# Refining a minibinder against a DUF3277 protein

The target is a DUF3277 domain-containing protein from Burkholderiaceae, and the sequence used here may be a single domain of it.

Target sequence: MAGTNDFSVGRDGAQLTIIDSNFGTVTINGITKFEAKPAVVKLKSVQIRGRILHKTVPDGHALSFEIDRQDPSYEQYFADAEAAYYAGLPAAAIFLTHTINNPDGTVSQYQYLDMALAPDDDGSWEGQAKVTQKFSAEAGRKIRLA

The site is mostly a surface of β-strands, with an adjoining loop. An 84-residue minibinder meets it through its first and third helices.

Starting binder: SYSHLSKKERARLERRIKGAVMLIHWIRMDLKELAEQGPDKDYYDLKRMFREALKEKDEDRKFDKVFKTYQRLHEVMAKREAQQ

Predicted starting complex, target first:
């Protein structure tokens, strides 16, 4: 198939599904930004004869999320997760599925595995300003589902 | 029965029921992929594990069994990738 004359926009990759082994589907409302950055280790070998070799090694994935707060879903999830930890429940296994609608009408799906979620910013409360909250995740693997 | 569950406990159960439905869908897709690549012992073990999860009548335990099946399925898929 020849290349297309169209390109992706952010809405096309807005479908995020998070499943937690303790809590089931994770519903955090108001997400305005999702960012995924692969981490790699870049290696260089300078050989005695002057040849330079390069290699990259996978080192996980850093995910970040920004929220415009519209309900307590963010702080309730993290409060429940903290309570589960102190109650002695096993650490949650977490999956995230990222679904992307491509310009040619096909669907791409990727899943992030071995995830740990972390609250980064509970937000600040100022007069008439919106409250921005942030959380992040470290994932060990990314796999292609479709 | 839901009469003994608090509002919070019921909400958690509902999220786990929804999660199980989503996982069942993904498990079916991935098992089809494994069968197309060539059924082996791991494939048949996964099918048995999945069948037993689907027989579970308690929705809370069903989620646990389905989730565990999906985790095992990922291990098998990763193992096959390493062997190609």
């Amino acid at each position: 198939m020849a290349g297309t004359n169209d390109f992706s926009v952010g809405r096309d990759g807005a479908q995020l599904t998070i499943i937690d082994s303790n809590f089931g589907t994770v519903t955090i409302n108001g997400i305005t930004k999702f960012e995924a950055k692969p981490a790699v280790v870049k290696l260089k070998s300078v050989q005695i004869r002057g040849r330079i070799l390069h290699k990259t090694v996978p080192d996980g994935h850093a995910l970040s999320f920004e929220i415009d707060r519209q309900d307590p879903s963010y702080e309730q999830y993290f409060a429940d997760a903290e309570a589960a930890y102190y109650a002695g429940l096993p650490a949650a296994a977490i999956f995230l599925t990222h679904t992307i609608n491509n310009p040619d009408g096909t669907v791409s799906q990727y899943q992030y595995l071995d995830m740990a979620l972390a609250p980064d910013d509970d937000g600040s409360w100022e007069g008439q300003a919106k409250v921005t909250q942030k959380f992040s995740a470290e994932a060990g693997r990314k796999i292609r589902l479709a | 029965s839901y009469s003994h569950l608090s509002k919070k406990e019921r909400a958690r159960l509902e999220r786990r029921i929804k999660g199980a439905v989503m996982l069942i869908h993904w498990i079916r897709m991935d098992l089809k992929e494994l069968a197309e690549q060539g059924p082996d012992k791991d494939y048949y073990d996964l099918k048995r594990m999945f069948r037993e999860a689907l027989k579970e009548k308690d929705e809370d335990r069903k989620f646990d069994k389905v989730f565990k099946t999906y985790q095992r399925l990922h291990e098998v898929m990763a193992k096959r990738e390493a062997q190609q």

The target's strands present hydrophobic side chains, including Ile19, Phe95, Leu113, Ile143 and Leu145, among polar ones such as Thr17, Thr97 and Gln111. Its loop from Ser21 to Thr25 offers hydrogen-bonding groups, and its Asp80 and Arg141 offer charges.

All structures here are modeled, and every binding outcome is a prediction drawn from them rather than a measurement. Each variant is built from the best design so far, the incumbent, and compared with it.

1. The verdict on Y70F is essentially unchanged predicted binding. Binder Tyr70, in helix 3, lies against target Phe95 and Gln111 and hydrogen-bonds to the latter. Phenylalanine keeps the packing but has no hydroxyl for the bond, which suggests that the bond adds little here. The starting design stays.

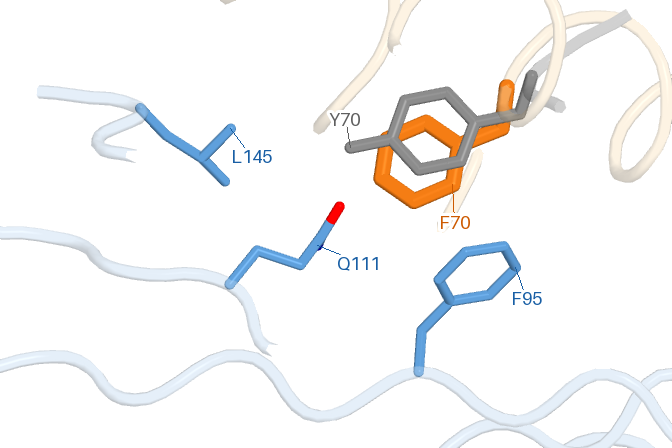
Y70F beside target Phe95, Gln111 and Leu145, with the old side chain gray, the new one orange and target residues blue. Only one of the repeated predictions is pictured each time, with dashes for its possible hydrogen bonds; some don't hold up in repeat predictions, and the text doesn't count them.

2. The variant with R12Y, W26H, F63S and H74M is predicted to associate far less readily than the incumbent. It cannot be placed reliably on the target, so its contacts are unknown. The edits replace binder Arg12, which bonds to the target's loop, and the rings of Trp26, Phe63 and His74, which cover target residues including Ile19 and Phe95. Lost packing is a plausible cause, but no single edit can be blamed, and none is kept.

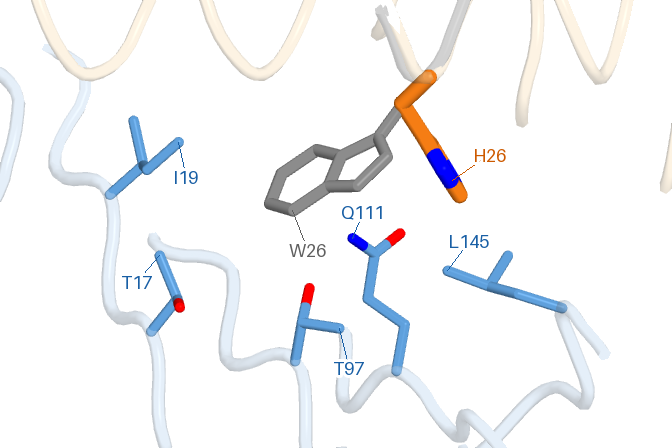
W26H laid onto the earlier design's pose, near target Thr17, Ile19, Thr97, Gln111 and Leu145.

3. If Q71M goes ahead, the incumbent is expected to be roughly matched as a binder. Gln71, in binder helix 3, only grazes target Ala93 and Phe95, and methionine only grazes Phe95. A more hydrophobic side chain probably gains little with so little surface to bury. Glutamine stays.

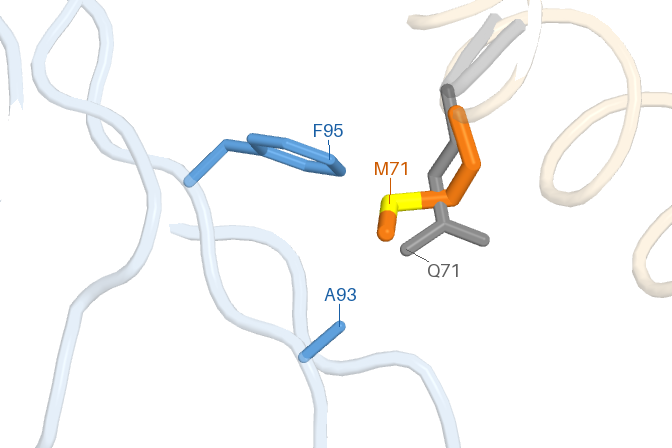
Q71M beside target Ala93 and Phe95.

4. The verdict on L23F is reduced predicted binding. Both leucine and phenylalanine at this helix 1 position rest on target Ile19. However, binder Phe67 loses its own contact with Ile19, while binder Arg15 gains one with target Thr25. The larger ring may crowd a patch that several side chains share, so leucine is retained.

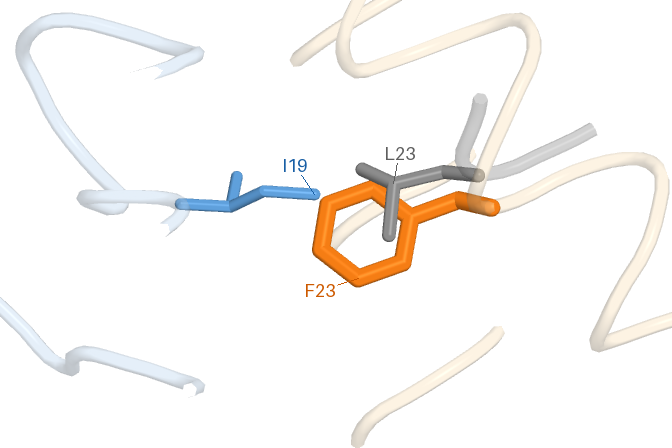
L23F beside target Ile19.

5. The K18E variant is predicted to associate more readily than the incumbent. Binder Lys18, in helix 1, leans on target Thr25, and glutamate keeps that contact while adding a hydrogen bond to it. A carboxylate is a good acceptor for threonine, but the edit also removes a positive charge, and either change could be responsible. This variant becomes the incumbent.

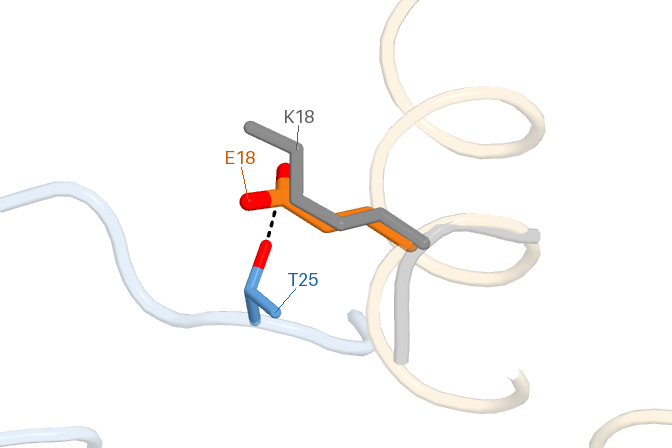
K18E beside target Thr25.

6. If M22L, W26Y, L46A and Y70F go ahead, the incumbent is expected to be outperformed. In binder helix 1, Leu22 keeps methionine's contact with target Ile19 but lets go of Thr17 and Thr25. Binder Tyr26 gives up tryptophan's contacts with target Thr17 and Ile19, stays on Phe95 and Thr97, reaches Leu145 and hydrogen-bonds to Thr97. Binder Met29 now meets target Leu145 too. Binder Phe70 trades the hydrogen bond to target Gln111 for packing against Leu113, while position 46, in helix 2, has no lasting contact before or after. Better coverage of the target's leucines and the new bond may explain the gain, though the credit cannot be divided. All four edits are carried forward.

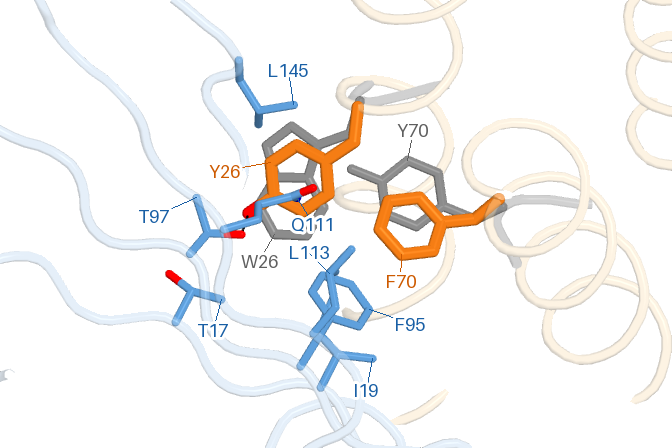
W26Y and Y70F among target Thr17, Ile19, Phe95, Thr97, Gln111, Leu113 and Leu145.

7. The verdict on Y26N, F63S, F67E and H74L is greatly reduced predicted binding. No dependable bound arrangement emerges. In the incumbent, Tyr26, Phe63 and Phe67 together cover target Ile19, Phe95 and their neighbors, while His74 meets target Leu113 and Ile143. Small polar or charged groups probably suit this oily surface poorly, although the edits are not tested separately. The set is discarded.

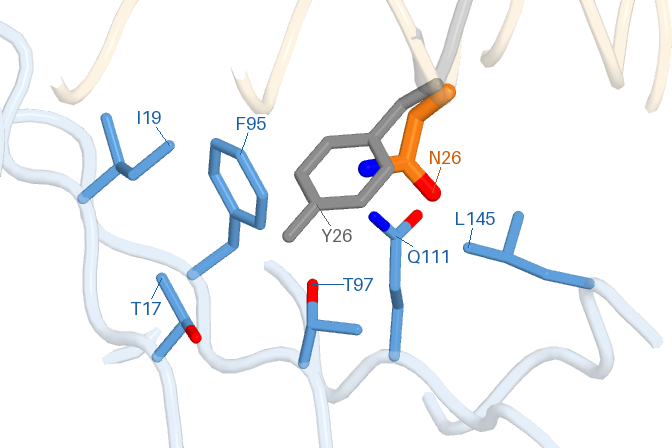
Y26N laid onto the earlier design's pose, near target Thr17, Ile19, Phe95, Thr97, Gln111 and Leu145.

8. The variant with K8R, R15E, F67W and E81K is predicted to associate far less readily than the incumbent. Binder Arg8 preserves the salt bridge to target Asp80, Glu15 preserves backbone bonding to target Thr25, and Trp67 touches the same residues as phenylalanine did. Binder Lys81, however, puts a positive charge beside target Arg141, where there was a salt bridge. Binder Arg12 and Arg16 also lose bonds to the target's loop backbone, and Phe70 comes off target Leu113. Repulsion and a disturbed fit may both contribute, and the incumbent stands.

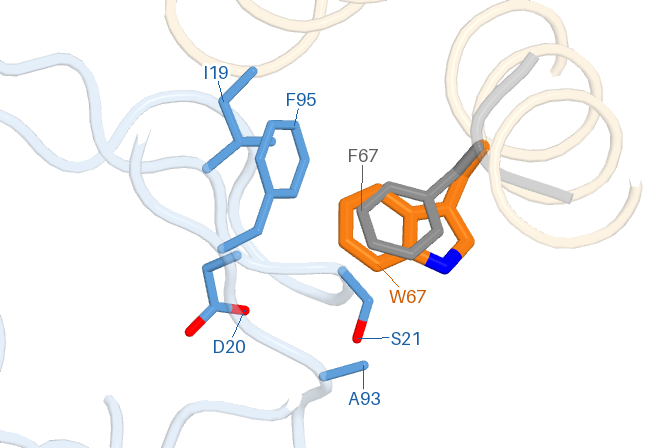
F67W among target Ile19, Asp20, Ser21, Ala93 and Phe95.

9. If L22F goes ahead, the incumbent is expected to be about equaled. Binder Leu22 touches target Ile19, and phenylalanine extends to Thr17 as well. This position seems to have room for a ring without profiting from it, so leucine remains.

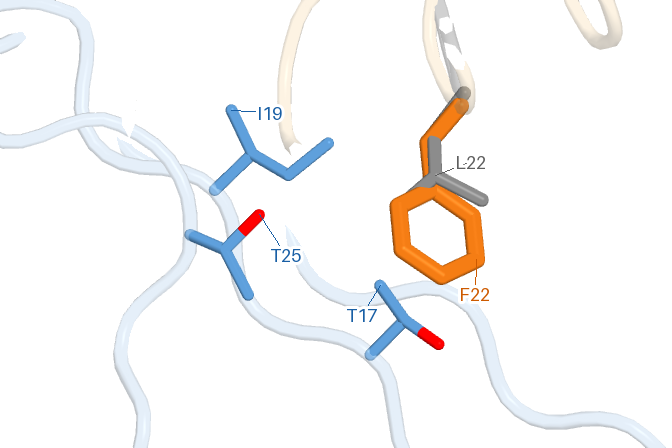
L22F beside target Thr17, Ile19 and Thr25.

10. The verdict on R16P is sharply reduced predicted binding. Binder Arg16 hydrogen-bonds to the backbone of target Ser21 and Asn22, whereas the proline variant finds no convincing placement. Proline cannot donate those bonds and tends to break helices, so it may also distort helix 1. Arginine stays.

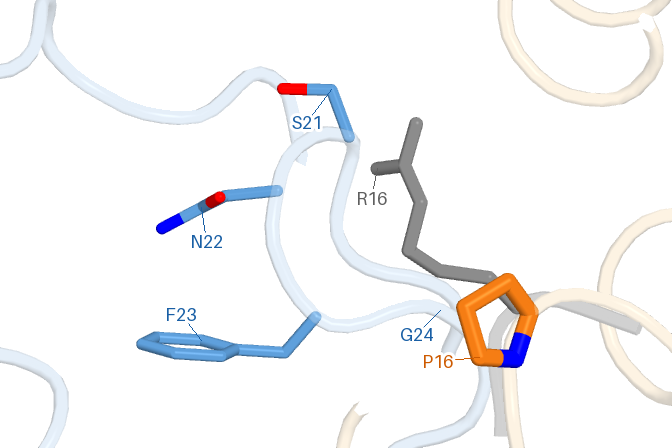
R16P laid onto the earlier design's pose, near target Ser21, Asn22, Phe23 and Gly24.

11. The E18M variant is predicted to associate about as readily as the incumbent. Methionine replaces the hydrogen bond from binder Glu18 to target Thr25 with simple packing. Since a neutral side chain does as well, the earlier gain from K18E may owe more to removing lysine than to adding a bond. Glutamate is retained.

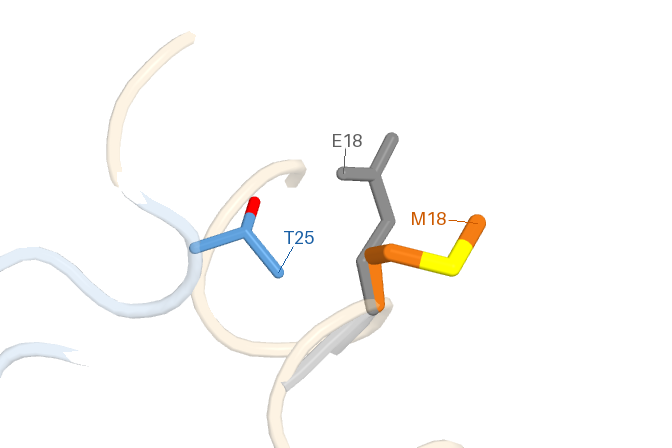
E18M beside target Thr25.

12. If L23A goes ahead, the incumbent is expected to be the better binder by far. Binder Leu23 sits against target Phe95 in the incumbent, and with alanine the complex cannot be modeled with confidence. The short side chain probably leaves a hollow in the interface. Together with L23F, this suggests a space sized for leucine, which is kept.

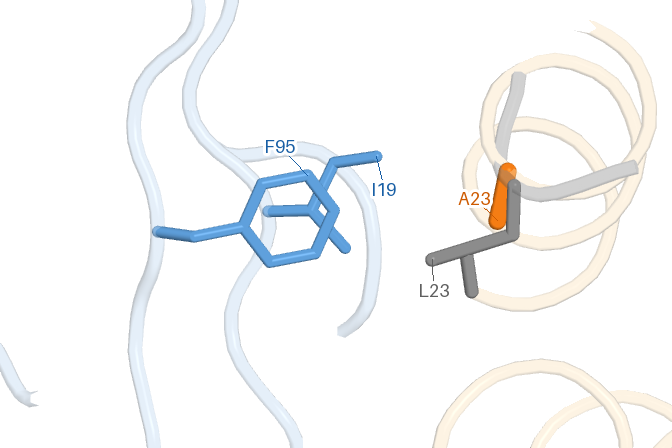
L23A beside target Ile19 and Phe95.

13. The verdict on R12E is much weaker predicted binding. Binder Arg12, in helix 1, hydrogen-bonds to target Asn22, including its backbone, and lies against target Phe23. Glutamate merely brushes that ring, and binder Arg16 loses its bond to target Ser21. Backbone carbonyls need donors, which arginine supplies and glutamate lacks, so the hold on the loop probably loosens. The edit is dropped.

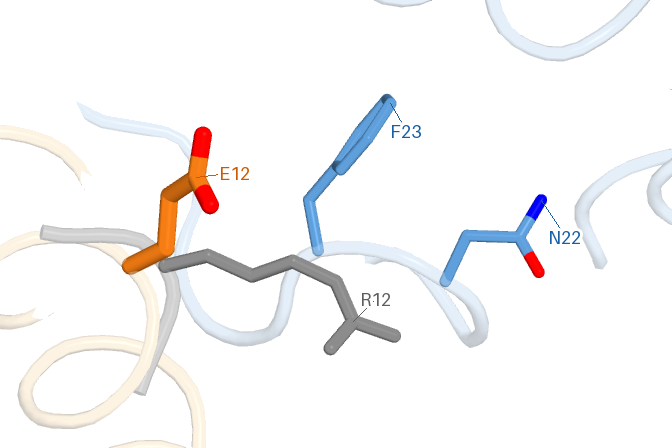
R12E beside target Asn22 and Phe23.

14. The E81W variant is predicted to associate less readily than the incumbent. Glu81, in binder helix 3, forms a salt bridge with target Arg141, while tryptophan finds no consistent partner. This single edit supports the idea that the charge pair is useful, and glutamate stays.

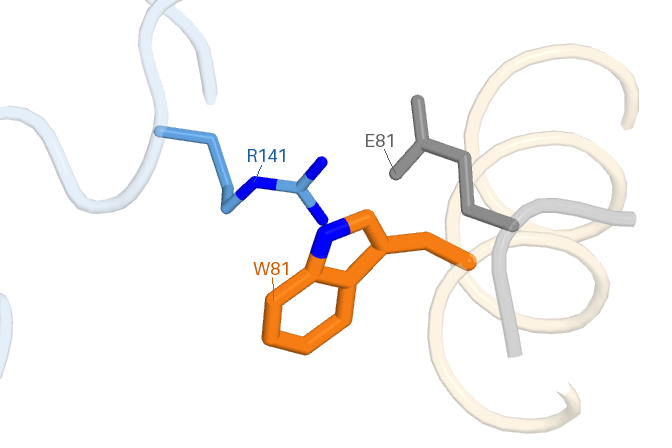
E81W beside target Arg141.

15. If H74K goes ahead, the incumbent is expected to be surpassed as a binder. In the incumbent's helix 3, His74 rests on target Leu113 and Ile143 but lacks the hydrogen bond to Gln111 that it made in the starting design. Lysine keeps the packing and restores the bond. Its flexible carbon chain can plausibly lie along the hydrophobic residues while its amine reaches the glutamine. This variant becomes the incumbent.

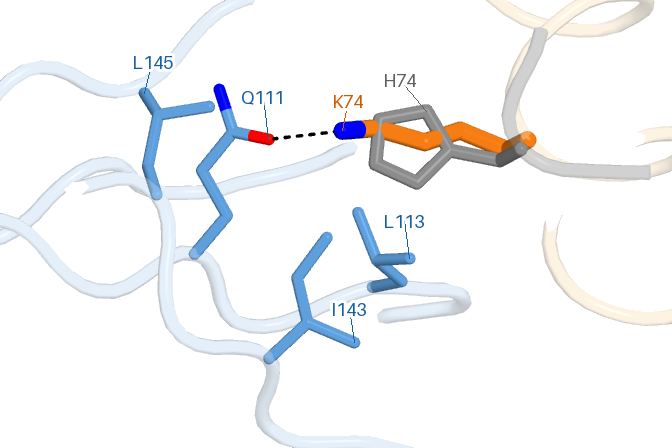
H74K among target Gln111, Leu113, Ile143 and Leu145.

16. The verdict on R15Q is little change in predicted binding. This helix 1 position bonds to target Thr25 backbone to backbone, which glutamine does just as arginine did, probably explaining the tolerance. Nearby, binder Gly19 gains a backbone hydrogen bond to target Thr25 as binder Glu18 loses its bond there. Arginine is retained.

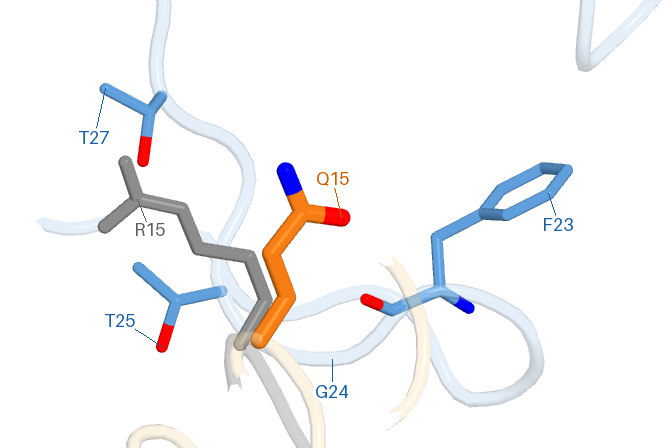
R15Q beside target Phe23, Gly24, Thr25 and Thr27.

17. The variant with S3D, Y26F, E59D and F70Y is predicted to associate less readily than the incumbent. Binder positions 3, in a loop, and 59, in helix 3, make no sustained target contact in either form. Binder Phe26 loses tyrosine's bond to target Thr97 and its contact with Phe95. Binder Tyr70 bonds to target Gln111 but leaves Leu113, and binder Lys74 loses its own bond to Gln111, perhaps through competition. Either aromatic edit could account for the decline, and none of the four is kept.

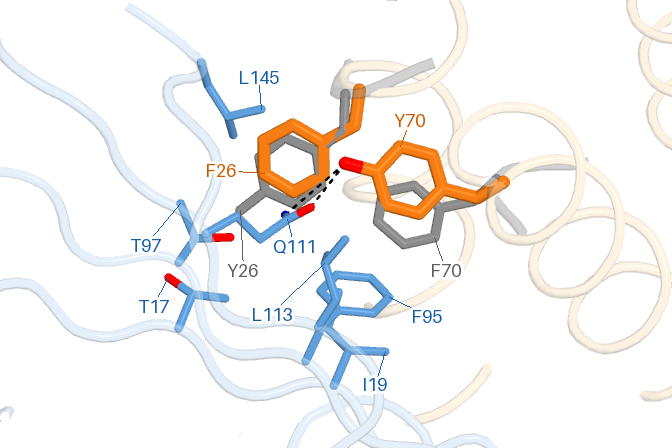
Y26F and F70Y among target Thr17, Ile19, Phe95, Thr97, Gln111, Leu113 and Leu145.

The best design overall is variant 15, which carries K18E, M22L, W26Y, L46A, Y70F and H74K. It is predicted to bind far better than the starting design, and its interface is modeled with confidence.

Final binder: SYSHLSKKERARLERRIEGAVLLIHYIRMDLKELAEQGPDKDYYDAKRMFREALKEKDEDRKFDKVFKTFQRLKEVMAKREAQQ

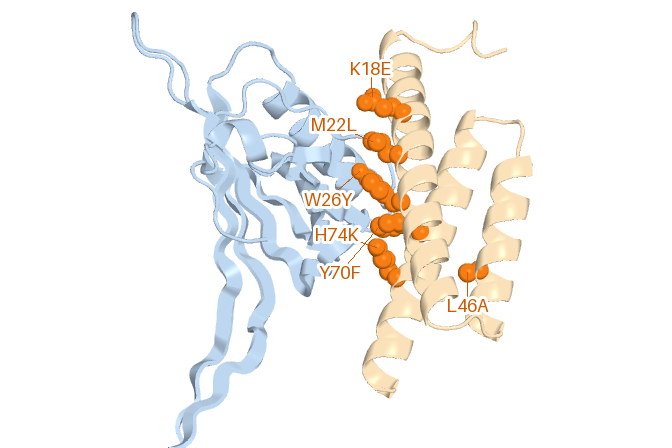
The whole final complex, with the target pale blue, the binder pale orange and side chains that differ from the start as orange spheres.

Against this target, the predictions favor a closely fitted hydrophobic center over target Ile19 and Phe95. Binder position 23 does best with leucine, ahead of both alanine and phenylalanine, while position 22 accepts leucine or phenylalanine. Binder Phe63 and Phe67 complete the patch, though they are changed only alongside other edits. Further across the strands, the favored side chains combine packing with a hydrogen bond: binder Lys74 to target Gln111 and, on the evidence of grouped edits, binder Tyr26 to target Thr97, with binder Phe70 covering target Leu113.

Around that center, the predictions favor arginines at binder positions 12 and 16 as donors to the target's loop backbone, and glutamate at 81 opposite target Arg141. Binder Lys8 pairs with target Asp80, but its contribution is never isolated. Binder position 18 does better with glutamate or methionine than with lysine, while 15 tolerates glutamine and 71 methionine. The changes to avoid are an acid at binder position 12, proline at 16, loss of the acid at 81, and wholesale replacement of the central aromatic rings with small or charged side chains.